# Substitutions in a minibinder against a BrxA/BrxB family bacilliredoxin

The target is a BrxA/BrxB family bacilliredoxin from Flavobacteriales.

Target sequence: MYPKDLYEPMKYDLVKHGFEDLKTSEEVEKFMSKEGLSILIVNSVCGCAAANARPAVKNSLNSVNRPKNLGTVFAGVDREAVDMARKYMLPFPASSPSIAIFKDGKLVHMIERHNIEGREMEDITSDIVSVYDKNSF

Starting binder sequence: DSRIIERVRIIIRLLEYLLEQADDEEVYRLLRRIIRILERFLDDGHMSRSEYRRLIRLFEELMGYGFDEEVQLMFDEFVRFFIREFQ

Structure prediction before any mutation:
Amino acid sequence: MYPKDLYEPMKYDLVKHGFEDLKTSEEVEKFMSKEGLSILIVNSVCGCAAANARPAVKNSLNSVNRPKNLGTVFAGVDREAVDMARKYMLPFPASSPSIAIFKDGKLVHMIERHNIEGREMEDITSDIVSVYDKNSF
Amino acid sequence: DSRIIERVRIIIRLLEYLLEQADDEEVYRLLRRIIRILERFLDDGHMSRSEYRRLIRLFEELMGYGFDEEVQLMFDEFVRFFIREFQ
Repeated sequence: MYPKDLYEPMKYDLVKHGFEDLKTSEEVEKFMSKEGLSILIVNSVCGCAAANARPAVKNSLNSVNRPKNLGTVFAGVDREAVDMARKYMLPFPASSPSIAIFKDGKLVHMIERHNIEGREMEDITSDIVSVYDKNSF
Repeated sequence: DSRIIERVRIIIRLLEYLLEQADDEEVYRLLRRIIRILERFLDDGHMSRSEYRRLIRLFEELMGYGFDEEVQLMFDEFVRFFIREFQ
């Protein structure tokens, strides 16, 4: 398991903006049972999580159509929660970092690591906001 | 610039963690060598071309030992980032 001083600031980066840090299978199931639009970020110690994924999801919260339900699981730290979250993301393979958007607990969009790494934060934000807009009726 | 410094600090903390757990003598040596190069980079603000090439070779050798998936992804991402920034 990664040292606590490495990953705690990375969790706080999202928690500070209203993301629920999901640590167990039960917590993930509760999150997925919520109605409406949800965003779930698979957080990571990876540099592209820090530079691209977390900033993009935070920036997306400026949208008027932002989801009510904000959640995160941490790859390599909270394995139970991550494994449960990925069941809701099938048939997409495991990917970290990754950004999943759900409507009433059903996956409507997935942004995998290969579409995060090397992309500008603003482009990732635009993709996310487009999904919010399409799913707000 | 500040993005490079931040990423180097993150990778050093991971390498230090792995160094504490290392029970293979060669893995231990690789981790120490990589950490020293990166710490000098943080101190000096630059890296010579020979140090750069050595760093990349050391990471490639280290990654050959088959760490868990999340660690392997982090090493691979860092190496690709560093190559882009120093090319």

All structures and outcomes below are computed predictions for the binding interface, and none is a measurement.

## Helices 1 and 4 at target Y2, G47 and E117

The predicted interaction between the target and the L14R/E77R mutant suffers greatly relative to the parent, the best design so far and here the starting binder. In the parent, L14 of helix 1 rests against target Y2, while E77 of helix 4 lies along target C46, G47 and C48 and hydrogen-bonds to the backbone of the last two. The mutant cannot be placed reliably on the target. Arginine may suit neither an aromatic contact made by leucine nor a backbone site occupied by a carboxylate, but the two effects are not separable.

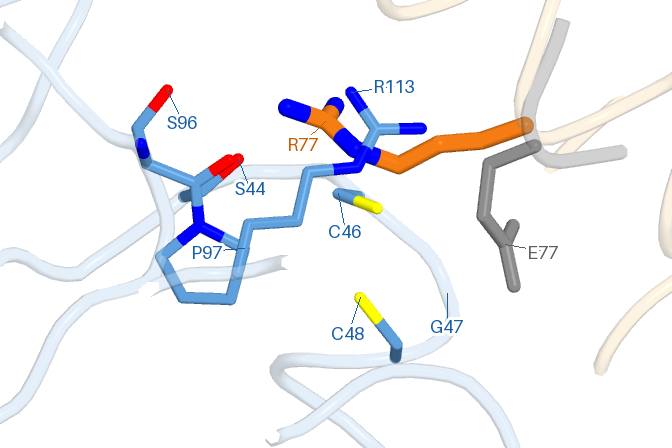
E77R near target C46, G47, C48 and R113, with the mutant overlaid on the parent's pose, the old side chain in gray, the new in orange and target residues in blue. Throughout, dashed lines are the polar contacts of just the one model drawn; the text follows the consensus of the predictions, so the two can differ.

Here R13Y/R80F is examined, and predicted binding is diminished by it. Binder R13 only grazes target D5 and L6, whereas binder R80 forms a salt bridge with target E117, close to the like charge of target R113. The mutant's binding mode is uncertain. Replacing two positive charges near acidic target residues with aromatic rings is a plausible cause.

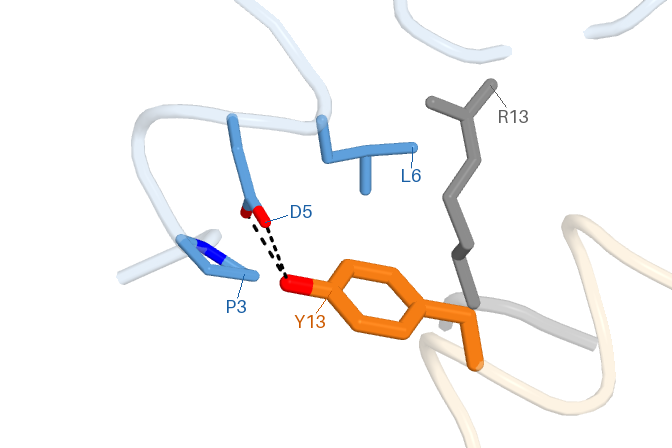
R13Y beside target P3, D5 and L6.

Mutant E77H behaves as a compromised binder in the prediction, with no well-defined position on the target. Histidine removes a negative charge from beside target E117, but its rigid ring may be unable to reproduce the glutamate's hydrogen bonds to the backbone of target G47 and C48.

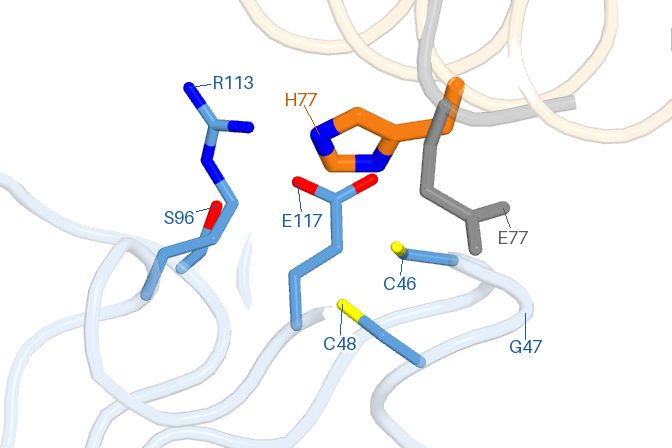
E77H among target C46, G47, C48, R113 and E117.

## The loop before helix 4 and neighboring helical positions

The modelled interaction between the target and the D68E mutant benefits. Binder D68, in a loop, has no persistent contact with the target, while E68 forms a salt bridge with target R79. The extra methylene probably brings the same charge within reach of a partner. D68E is carried forward in the new parent.

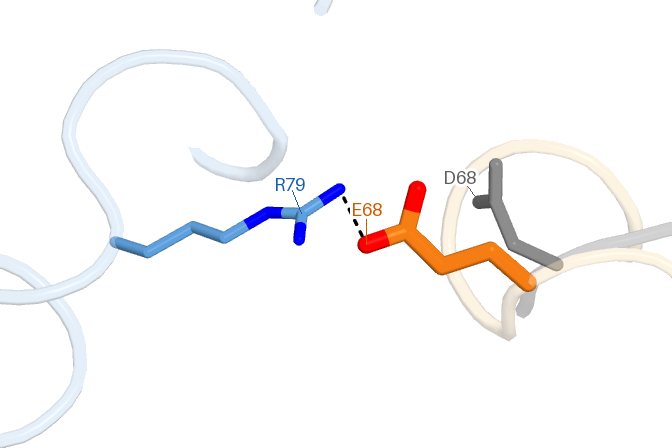
D68E with target R79.

Y17M/L73D is examined next, and it weakens predicted binding. Binder Y17 hydrogen-bonds to the backbone of target M1 and touches P3; M17 contacts target Y2 and P3 but loses the hydrogen bond. At binder position 73, aspartate keeps the main-chain hydrogen bond to target R113 but gives up leucine's packing against it, with no salt bridge in return. Binder V71 also loses contact with target Y2. Either substitution could account for the decline.

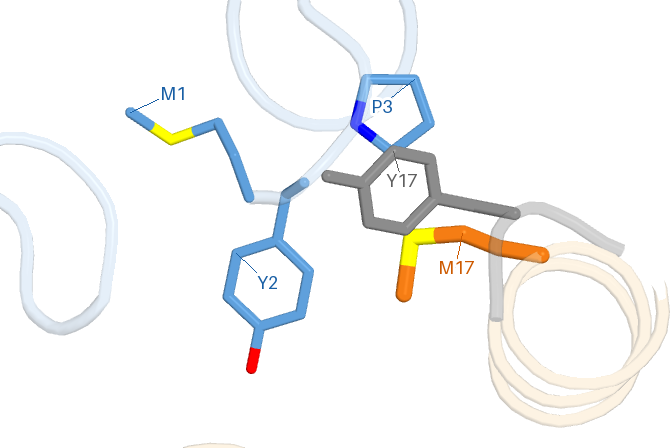
Y17M beside target M1, Y2 and P3.

## Helix 4 along target S96 and C46 to C48

Mutant E70K/E77Y is predicted to be a severely compromised binder. In the parent, E70 lies against target A75 and G76 and hydrogen-bonds to S96, and E77 holds the backbone of target G47 and C48. The mutant has no dependable placement. It reverses the charge at one polar anchor and puts a bulky ring at the other, so both may be disrupted.

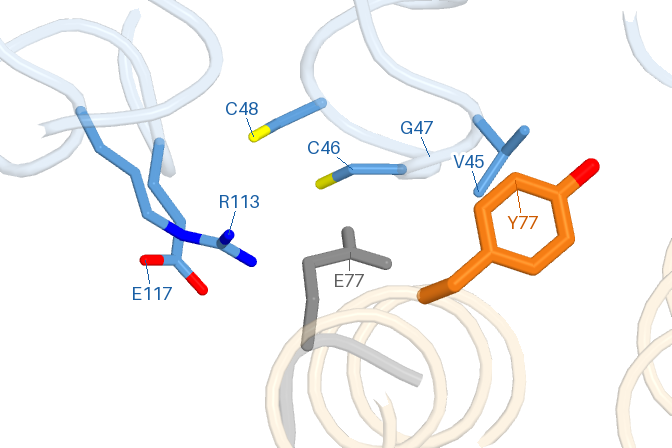
E77Y near target V45, C46, G47, C48, R113 and E117.

The computed interaction suffers greatly when E77H is made in the parent carrying D68E. Binder E77 here is enclosed by target C46, G47, C48, R113 and E117, and the histidine mutant again lacks a settled binding mode. The loop substitution does not rescue it, which suggests that the ring fits this site poorly in either background.

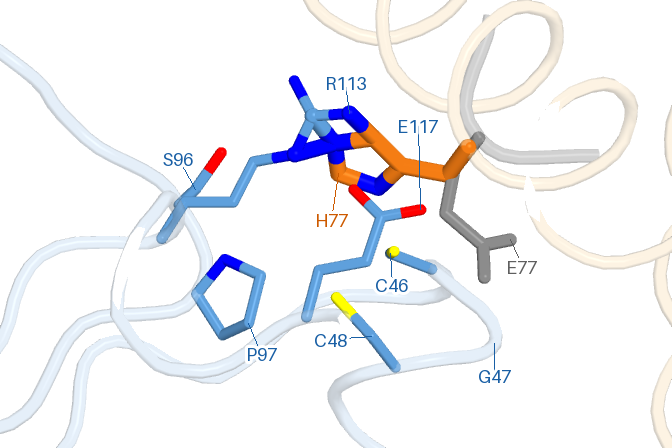
E77H in the D68E background, with target C46, G47, C48, S96, R113 and E117.

## The two helices across target M1 to L6 and C46 to A51

Here R7Y/M74A is examined, and predicted binding is enhanced by it. Binder R7 touches target G47 and hydrogen-bonds to its backbone; Y7 covers both G47 and A51 and bonds to the backbone of C48 instead. A tyrosine can lie flat over such small residues while still offering a hydroxyl group. Binder A74 retains methionine's contact with target C46 but not with V45. Elsewhere, binder E77 gains a salt bridge with target R113 as L73 loses its packing against that residue. The substitutions are not tested separately, and both pass into the parent.

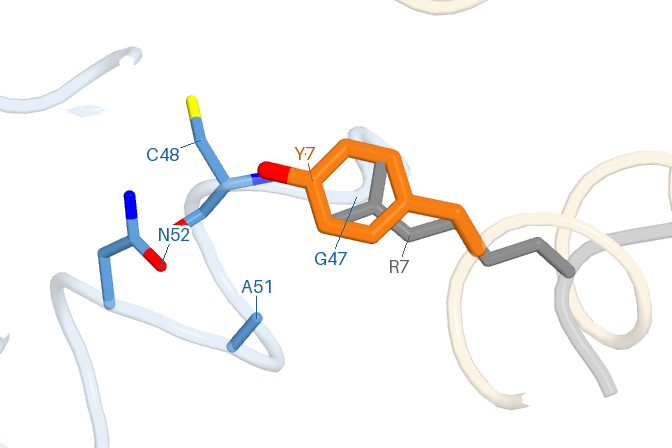
R7Y beside target G47, C48, A51 and N52.

Mutant R13L/R80A behaves as a much poorer binder in the model. The parent's R13 now forms a salt bridge with target D5, which L13 exchanges for a nonpolar contact with target L6. Binder A80 makes no lasting contact, so the salt bridge from R80 to target E117 disappears too, and binder E77 no longer rests against E117. The loss of two ion pairs probably outweighs the added hydrophobic contact.

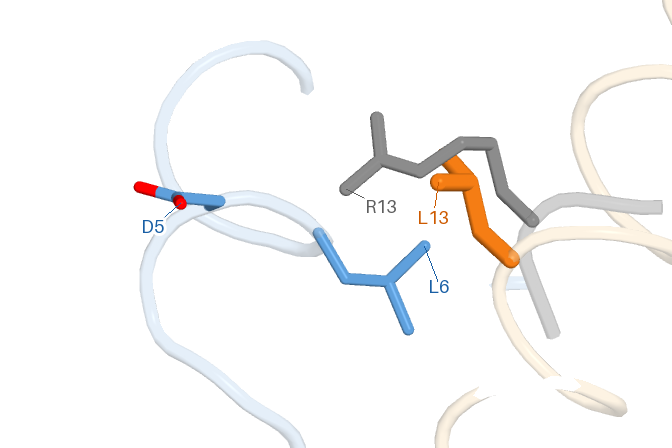
R13L with target D5 and L6.

The predicted interaction between the target and the Y17W/E77S mutant benefits. Binder W17 keeps the hydrogen bond to the backbone of target M1 and spreads its larger ring over M1, Y2 and P3. Binder S77 gives up the glutamate's packing, its bond to target G47 and its salt bridge with R113. However, it still bonds to the backbone of target C48, and a hydrogen bond to E117 replaces the close approach of two negative charges. Unlike arginine, histidine or tyrosine, serine may be small enough to fit here while remaining polar.

Around these sites, binder R13, E70 and L73 gain contacts with target P3, Y2 and R113, respectively. Binder A74 loses its contact with target C46, and R80 loses both its salt bridge with E117 and its proximity to R113. The gain belongs to the pair of substitutions, and both are retained.

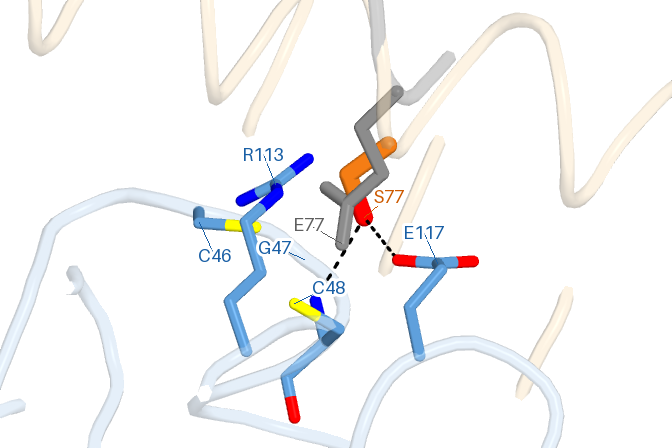
E77S among target C46, G47, C48, R113 and E117.

## Helix 4 and its loop, from target R113 to Y2

L73Q/R80P is examined next, and it sharply reduces predicted binding. Binder Q73 preserves leucine's contacts with target R113 and adds a hydrogen bond to S96, but P80 loses arginine's contact with target E117. Salt bridges from binder D76 to target R113 and from binder R84 to target E117 also vanish, as does the bond from binder S77 to the backbone of target C48. Proline lacks the amide hydrogen that a helix needs, so distortion of helix 4 is a likely explanation, although Q73 is not tested alone.

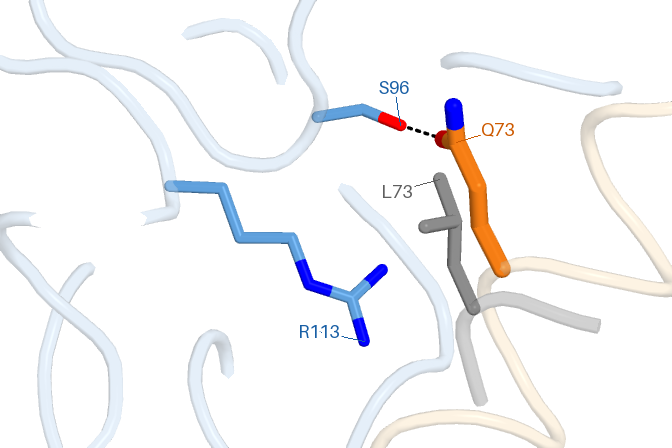
L73Q with target S96 and R113.

Mutant E68W/A74Y is expected to be a far weaker binder, and its position on the target is unresolved. In this parent, E68 touches and hydrogen-bonds to target Y2, while A74 lies just at the edge of target V45 and C46. Tryptophan removes the loop's carboxylate, and tyrosine may need more room than position 74 offers.

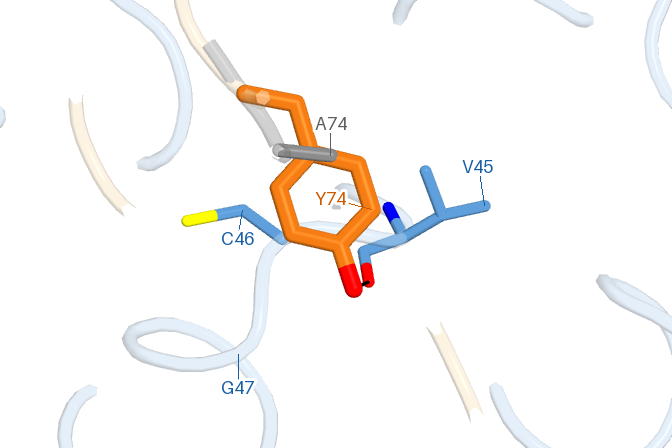
A74Y near target V45, C46 and G47.

## The start of helix 1 and the periphery

The modelled interaction between the target and the R3K/E6I mutant benefits. Binder K3 keeps arginine's contact with target A51 and adds a hydrogen bond to N52 and a salt bridge with E120. Binder I6 only brushes target A50 and A51, much as E6 brushes A50. Binder L14 loses contact with target Y2, R84 loses its salt bridge with target E117, and D76 comes near the like charge of E117. The new polar contacts point to lysine, though removing a charge beside two alanines may also help. Both substitutions are carried forward.

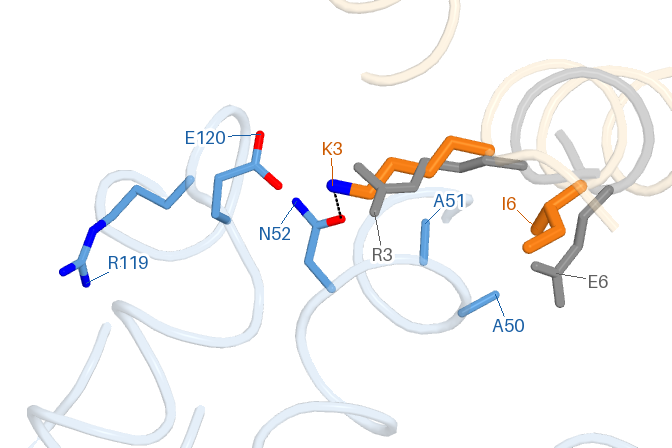
R3K/E6I near target A50, A51, N52 and E120.

Here R32D is examined, and predicted binding is essentially unaffected by it. Neither side chain at this position on binder helix 2 has a stable contact with the target, which probably explains why a charge reversal is tolerated. The parent is kept.

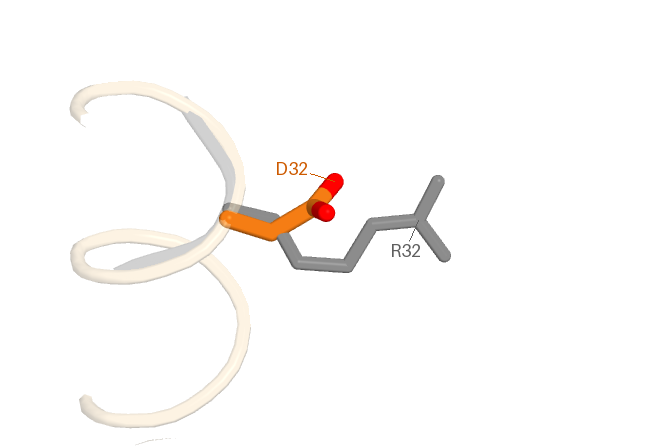
R32D, with no target residue close enough to be drawn.

Mutant D76E is predicted to bind about as well as the parent, which is again kept. Binder D76 forms a salt bridge with target R113 but sits near the like-charged E117; E76 has only marginal contact with either. Binder R80 regains its salt bridge with E117, along with its proximity to R113, and binder I6 settles against target A50. These gains and losses appear to cancel.

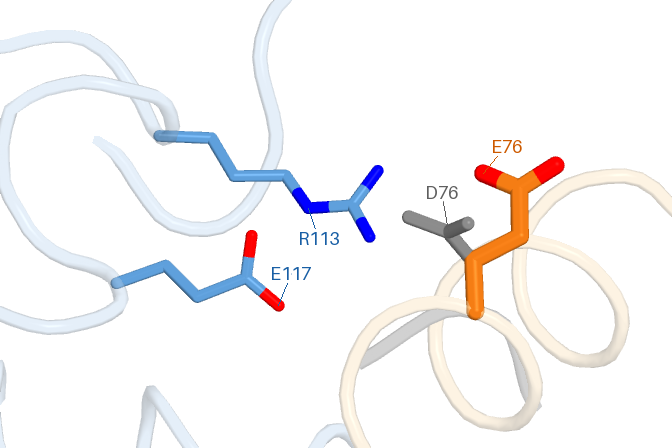
D76E with target R113 and E117.

The computed interaction between the target and the K3R/E68Y mutant suffers. Binder R3 keeps the contacts with target A51 and E120 but loses lysine's hydrogen bond to N52. Binder Y68 touches target G76 and abandons the glutamate's contacts with Y2. Binder L14 returns to target Y2, but E70 leaves it, and binder R13 leaves target P3. Each substitution removes a hydrogen bond, so either may contribute.

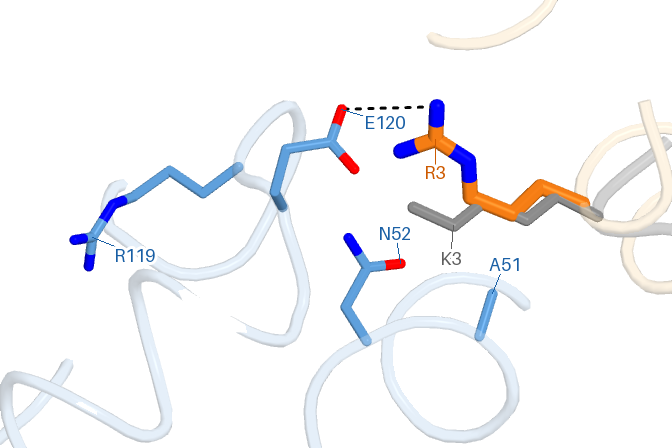
K3R beside target A51, N52, R119 and E120.

## The overall best design

The best design carries R3K/E6I/R7Y/Y17W/D68E/M74A/E77S. It is predicted to bind far better than the starting binder, and its interface is modelled with confidence.

Final binder sequence: DSKIIIYVRIIIRLLEWLLEQADDEEVYRLLRRIIRILERFLDDGHMSRSEYRRLIRLFEELMGYGFEEEVQLAFDSFVRFFIREFQ

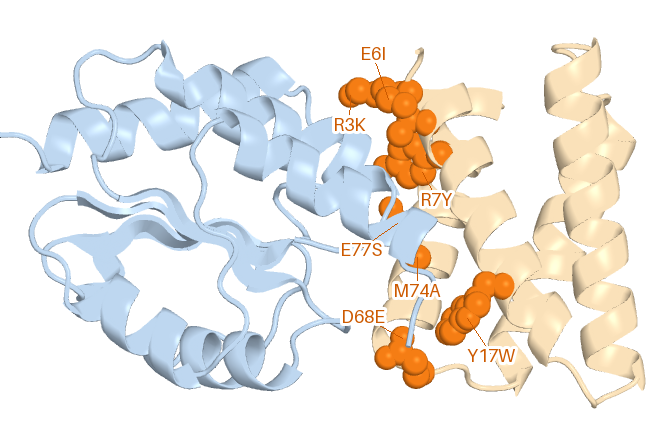
The whole final complex, with the target in pale blue, the binder in pale orange and the side chains that differ from the start as orange spheres.

## What the target wants from a binder

On binder helix 1, the predictions favor lysine at position 3 for target N52 and E120, and tyrosine at 7 to cover target G47, C48 and A51 and bond to the backbone. Nonpolar I10 meets target M10, and R13 supplies a positive charge for target D5. A large aromatic at 17 covers target M1 to P3. In the binder loop, glutamate at 68 is preferred to aspartate and ends up hydrogen-bonded to target Y2.

On binder helix 4, the favored design has E70 bonded to target S96, V71 against target Y2, L73 against target R113 and a small residue at 74. A small polar side chain at 77 and arginine at 80 face target E117. Position 76 accepts either acidic residue, and position 32 on helix 2 tolerates a charge reversal.

The predictions disfavor histidine at binder position 77 most directly. They also argue against arginine or tyrosine there, aromatics at 68 or 74, lysine at 70, aspartate at 73, proline within helix 4, and replacing the arginines at 13 and 80. These further warnings, like most of the gains, rest on paired substitutions and are less certain for any single position.